The target is the L-rhamnose-binding lectin ELEL-1-like from Branchiostoma.

Target sequence: MKTFVVLAFVLAAFFAPSEQLNIVTCEHRTMVLTCGAEEEMVVVAANYGRTSSSPCGGPIQNLRCYAGNSLRIVRNDCNGKSACRVTASNAVFGDPCVGTFKYLEVSYYCRRPL

Starting nanobody, numbered sequentially rather than by an antibody scheme: QVQLQESGGGLVQPGGSLRLSCAASGRIYSTDLMSWFRQAPGKEREFVATAAWGNDVTFYADSVQGRFTVSRDNAKNTVYLQMNSLKPEDTAVYYCAIGYGAVDPSNYPYWGQGTQVTVSS

All structures here are computed, and every binding outcome is a prediction drawn from them, not a measurement.

Problem: Is a gain, a loss or no change predicted from replacing the binder's phenylalanine 59 with glycine?

Solution: A large loss. In CDR2, Phe59 lies against the target's Thr30, Val32 and Arg85. Glycine removes the ring spanning them, which probably explains why no reliable complex emerges.

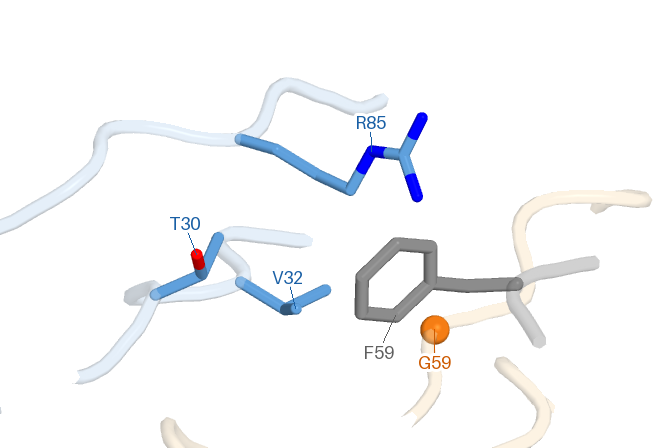
Phenylalanine 59 to glycine near Thr30, Val32 and Arg85, with the old side chain gray, the new orange and target residues blue. Here and below, any dashes link polar atoms that lie close in one sampled model; a bond that most other predictions lack is treated as absent in the text.

Problem: Does changing the binder's glycine 54 to asparagine leave predicted binding intact?

Solution: No, it impairs it severely. Gly54, in CDR2, shares a backbone hydrogen bond with the target's Ala37. The variant cannot be placed with confidence, and the contacts do not reveal why.

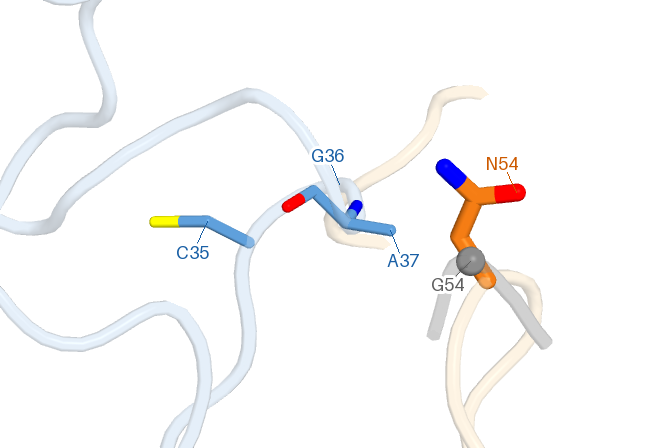
Glycine 54 to asparagine, with target Cys35, Gly36 and Ala37.

Problem: Is the binder's glycine 54 to threonine variant a predicted improvement or regression over the incumbent, the best design so far?

Solution: A large regression, again with no dependable pose. Threonine branches close to the backbone and might distort the loop that meets the target's Ala37.

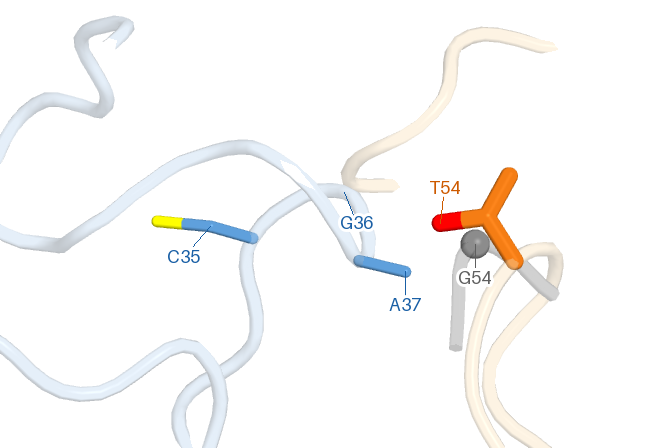
Glycine 54 to threonine, with target Cys35, Gly36 and Ala37.

Problem: True or false: replacing the binder's valine 57 with histidine changes predicted binding very little.

Solution: False; it deteriorates sharply. Val57, in CDR2, rests on the target's Ala83. A larger, polar ring may suit that small nonpolar contact poorly, though the modelled complex is too uncertain to tell.

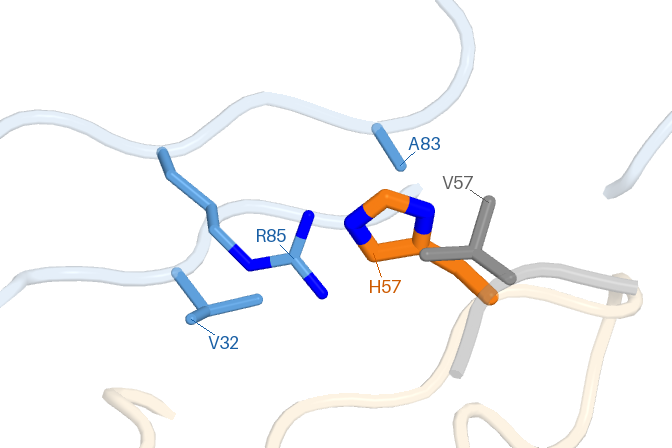
Valine 57 to histidine, with target Val32, Ala83 and Arg85.

Problem: Is predicted binding lower or higher after the binder's alanine 52 changes to lysine?

Solution: Much lower. Ala52, in CDR2, only grazes the target's Thr34. The variant finds no convincing pose, perhaps because a long, charged chain cannot fit where a methyl group sits.

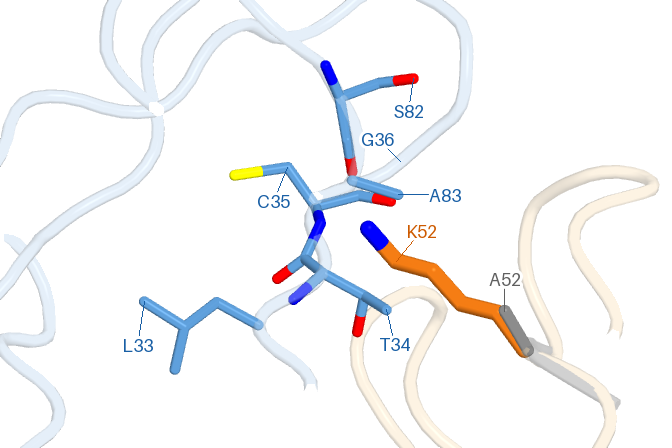
Alanine 52 to lysine, overlaid on the earlier pose, with target Leu33 to Gly36, Ser82 and Ala83.

Problem: Does the binder's alanine 102 to tyrosine replacement favour or disfavour modelled binding?

Solution: It strongly disfavours it. Ala102, in CDR3, brushes the target's Thr25, Thr30, Met31 and Val32. Such light contacts need not mean spare room: a ring probably crowds these neighbours, and no trustworthy pose results.

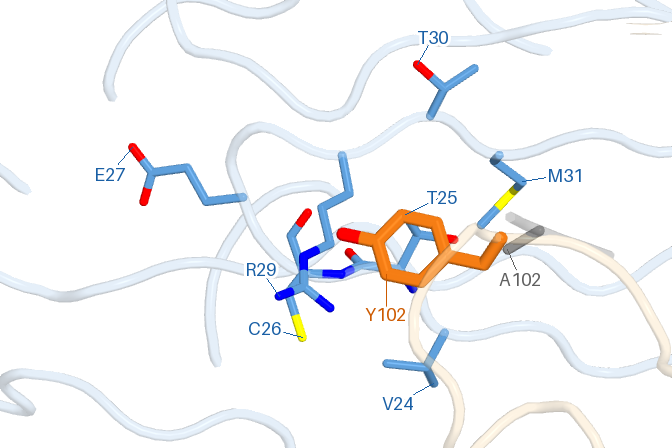
Alanine 102 to tyrosine, overlaid on the earlier pose, with target Val24 to Glu27 and Arg29 to Met31.

Problem: Does the binder's glycine 101 to leucine replacement bring a predicted gain, loss or no change?

Solution: A large loss. Gly101, in CDR3, hydrogen-bonds backbone to backbone with a target strand at Val32. Leucine's bulk may prevent that close approach, and the variant's placement is uncertain.

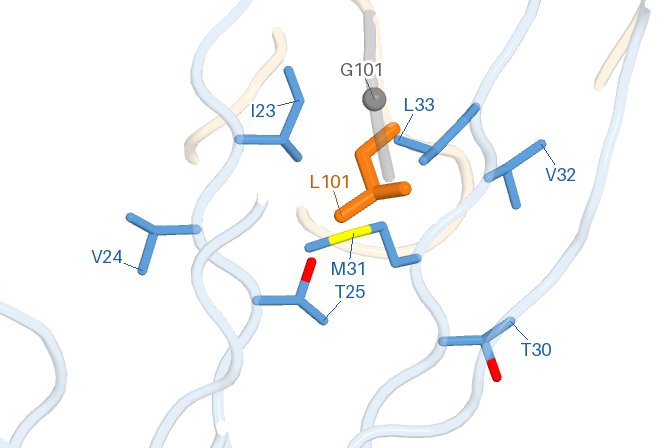
Glycine 101 to leucine, overlaid on the earlier pose, with target Ile23 to Thr25 and Thr30 to Leu33.

Problem: Does predicted binding stay intact when the binder's phenylalanine 59 becomes tyrosine?

Solution: Yes, and it improves. The ring still covers the target's Thr30, Val32 and Arg85, now with a hydroxyl that plausibly suits these partly polar surroundings. Elsewhere, the binder's Asp104 gains a hydrogen bond to the backbone of target Cys26. This variant becomes the incumbent.

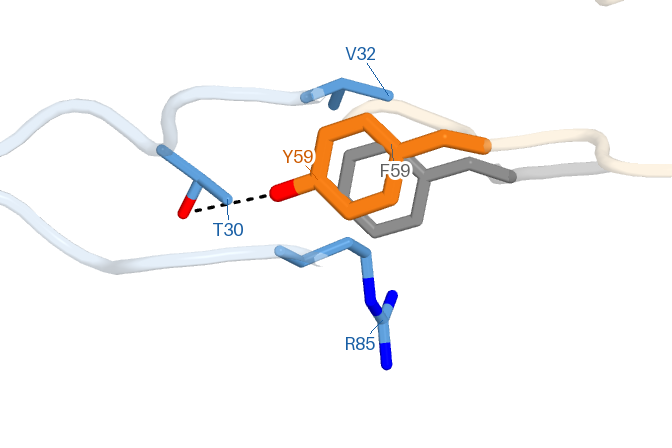
Phenylalanine 59 to tyrosine, with target Thr30, Val32 and Arg85.

Problem: For predicted binding, is the binder's aspartate 104 to glutamate variant an improvement or a regression?

Solution: A large improvement. Asp104, in CDR3, forms a salt bridge with the target's Arg29 and a hydrogen bond to its Cys26 backbone. Glutamate keeps both and adds packing against target Thr25, Cys26 and Arg29, while the binder's Val103 backbone gains a hydrogen bond to Arg29. The extra methylene seems to let the same charge settle more snugly. Glu104 joins Tyr59 in the incumbent.

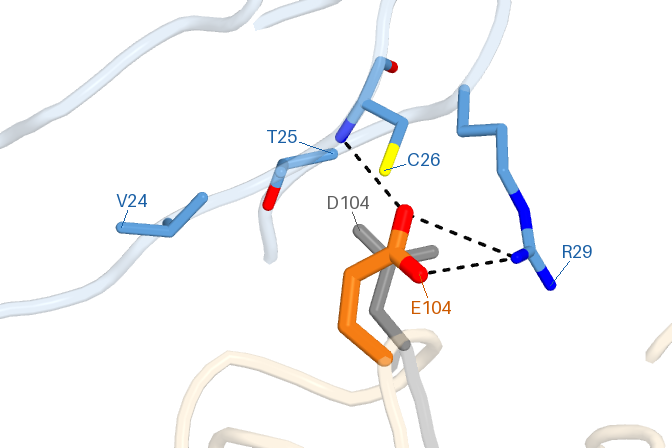
Aspartate 104 to glutamate, with target Val24, Thr25, Cys26 and Arg29.

Problem: True or false: changing the binder's valine 57 to glutamate makes little difference to predicted binding.

Solution: False; it falls steeply. In the incumbent, Val57 leans on the target's Thr34, whereas glutamate meets target Ala83 and forms no salt bridge. As with histidine, a larger, polar group seems a poor substitute for compact valine.

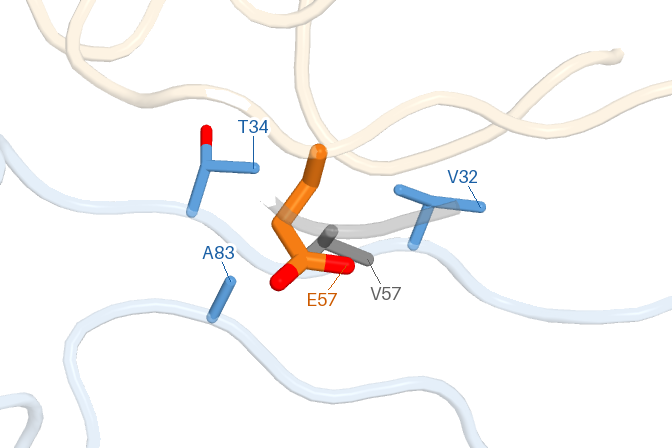
Valine 57 to glutamate, with target Val32, Thr34 and Ala83.

Problem: Is modelled binding lower or higher once the binder's serine 30 becomes lysine?

Solution: Much lower. Ser30, in CDR1, skims the target's Cys35, Gly36 and Glu39. Lysine packs against Glu39 and forms a salt bridge, but other contacts shift. The binder's Thr31 leaves target Cys110, its Thr58 loses a backbone hydrogen bond to target Arg85, and its Leu33 moves from target Thr34 to Val32. New contacts from binder Asn55 and Val57 to target Ser82 and Ala83 apparently fail to compensate.

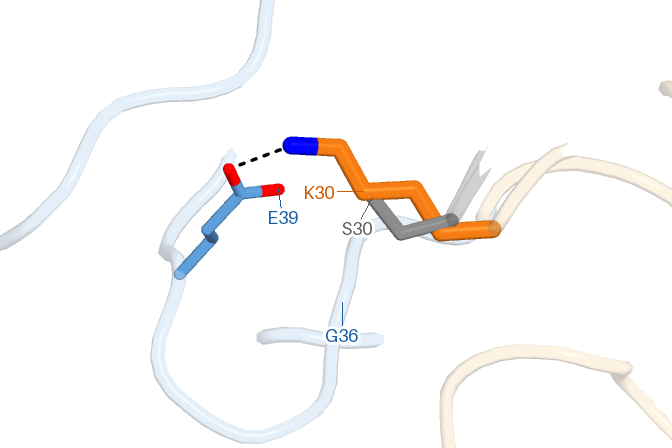
Serine 30 to lysine, with target Gly36 and Glu39.

Problem: Does replacing the binder's asparagine 55 with glycine favour predicted binding or disfavour it?

Solution: It disfavours it heavily. Asn55, in CDR2, hydrogen-bonds to the target's Cys35 backbone and nestles against its Ala37. Glycine has no side chain for either job, which may be why no credible pose remains.

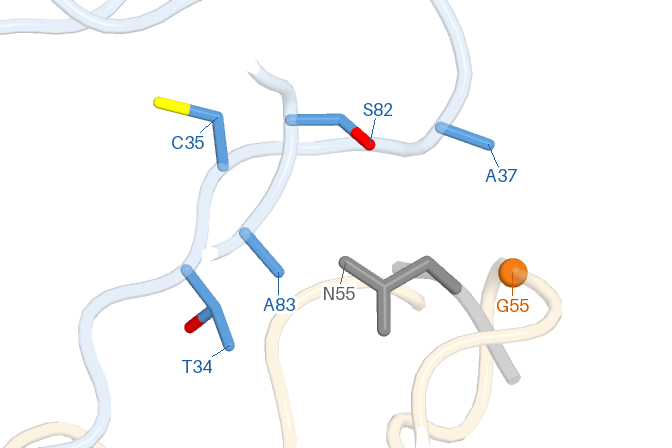
Asparagine 55 to glycine, with target Thr34, Cys35, Ala37, Ser82 and Ala83.

Problem: Gain, loss or no change in predicted binding from the binder's tyrosine 100 to leucine replacement?

Solution: A gain. Both side chains at this CDR3 position touch the target's Leu21 and Ile23. The unchanged partners leave the gain unexplained, though aliphatic leucine may fit this greasy pair more neatly. Leu100 is carried forward with Tyr59 and Glu104.

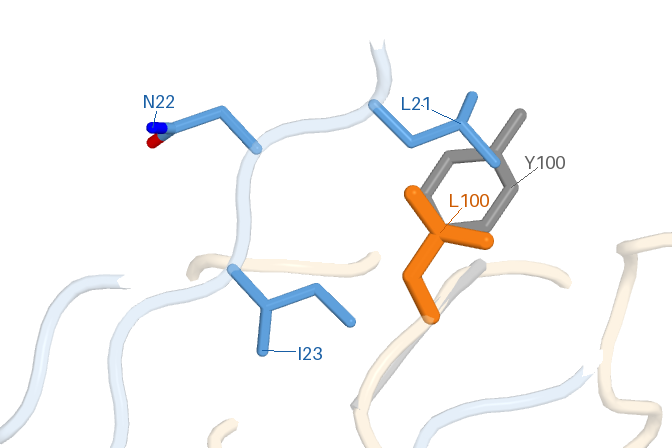
Tyrosine 100 to leucine, with target Leu21, Asn22 and Ile23.

Problem: Is predicted binding preserved when the binder's asparagine 107 changes to tyrosine?

Solution: No, it suffers badly. Asn107, in CDR3, sits against the target's Ile23 and hydrogen-bonds to its Val24 backbone. A bulky ring probably cannot reproduce the short amide's geometry, and the variant has no well-defined pose.

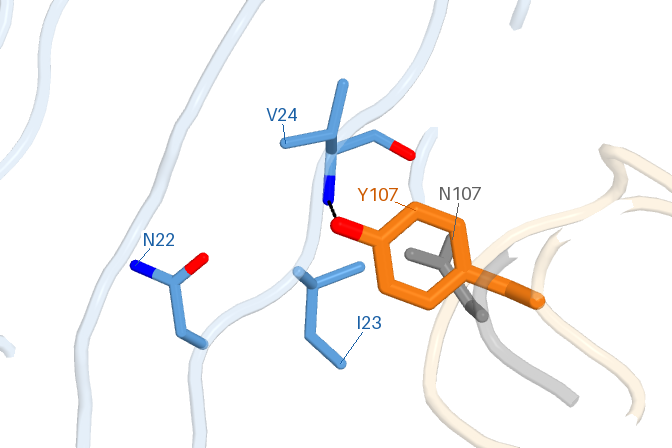
Asparagine 107 to tyrosine, with target Asn22, Ile23 and Val24.

Problem: Is the binder's asparagine 55 to methionine variant expected to improve on the incumbent or regress?

Solution: It regresses. Methionine keeps the contact with the target's Ala37 and reaches its Ser82 and Ala83, but loses the hydrogen bond to its Cys35. The binder's Thr31 gains contact with target Cys35, while its Val57 leaves target Thr34. The setback is milder than with glycine, suggesting that packing only partly substitutes for the amide.

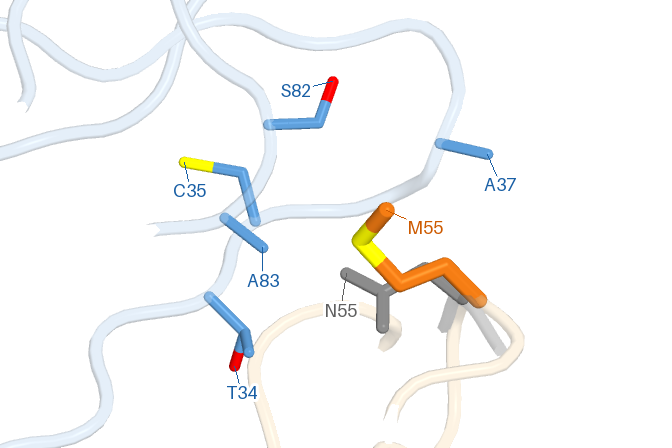
Asparagine 55 to methionine, with target Thr34, Cys35, Ala37, Ser82 and Ala83.

Problem: True or false: replacing the binder's glycine 54 with lysine changes predicted binding very little.

Solution: True. The backbone hydrogen bond with the target's Ala37 survives, and the binder's Asn55 gains a hydrogen bond to target Ser82. A side chain can therefore fit here. Asparagine and threonine were tried on the starting design, so either their shapes or that background could explain the contrast. The incumbent keeps Gly54.

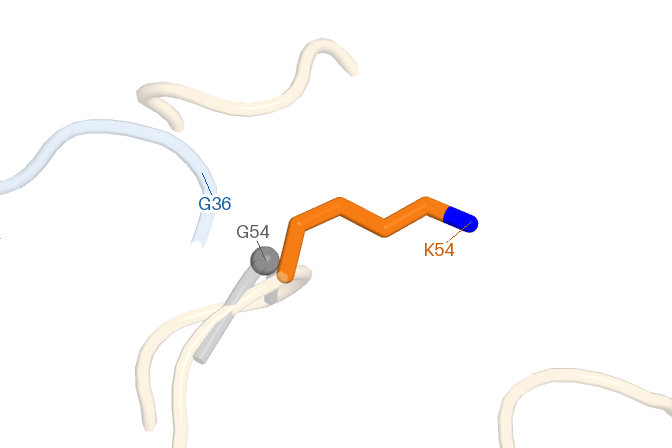
Glycine 54 to lysine, with target Gly36.

The best design overall carries phenylalanine 59 to tyrosine, tyrosine 100 to leucine and aspartate 104 to glutamate. It is predicted to bind far better than the start, with a confidently modelled interface in which its Tyr59 also hydrogen-bonds to the target's Thr30.

Final sequence: QVQLQESGGGLVQPGGSLRLSCAASGRIYSTDLMSWFRQAPGKEREFVATAAWGNDVTYYADSVQGRFTVSRDNAKNTVYLQMNSLKPEDTAVYYCAIGLGAVEPSNYPYWGQGTQVTVSS

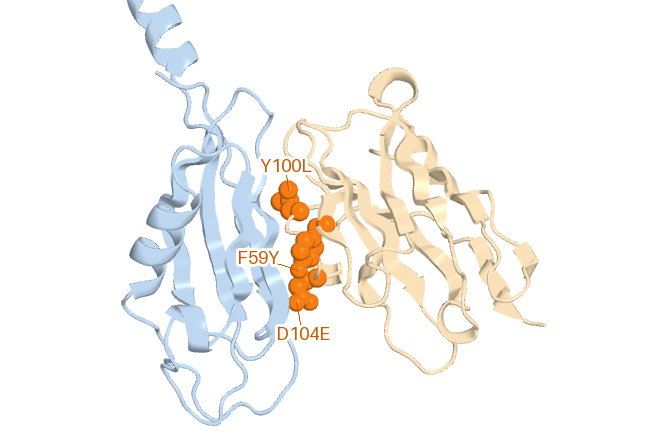
The final complex, with the target pale blue, the binder pale orange and side chains that differ from the start as orange spheres.

Against this target, the predictions favour modest refinements of existing contacts. In the binder's CDR3, they favour glutamate at 104 for the target's Arg29 and Cys26, leucine at 100 for its Leu21 and Ile23, and asparagine at 107 for its Val24 backbone. Small Gly101 and Ala102 keep that loop close to target Val32.

In the binder's CDR2, they favour tyrosine at 59 across target Thr30, Val32 and Arg85, compact valine at 57, and asparagine at 55 for the target's Cys35 backbone. Binder position 54 holds its backbone bond to target Ala37 with either glycine or lysine.

They disfavour bulk at binder positions 52, 101, 102 and 107, larger polar groups at 57, asparagine or threonine at 54, and removing the side chain at 55 or 59. They also disfavour lysine at 30, whose new salt bridge comes with losses elsewhere in the interface.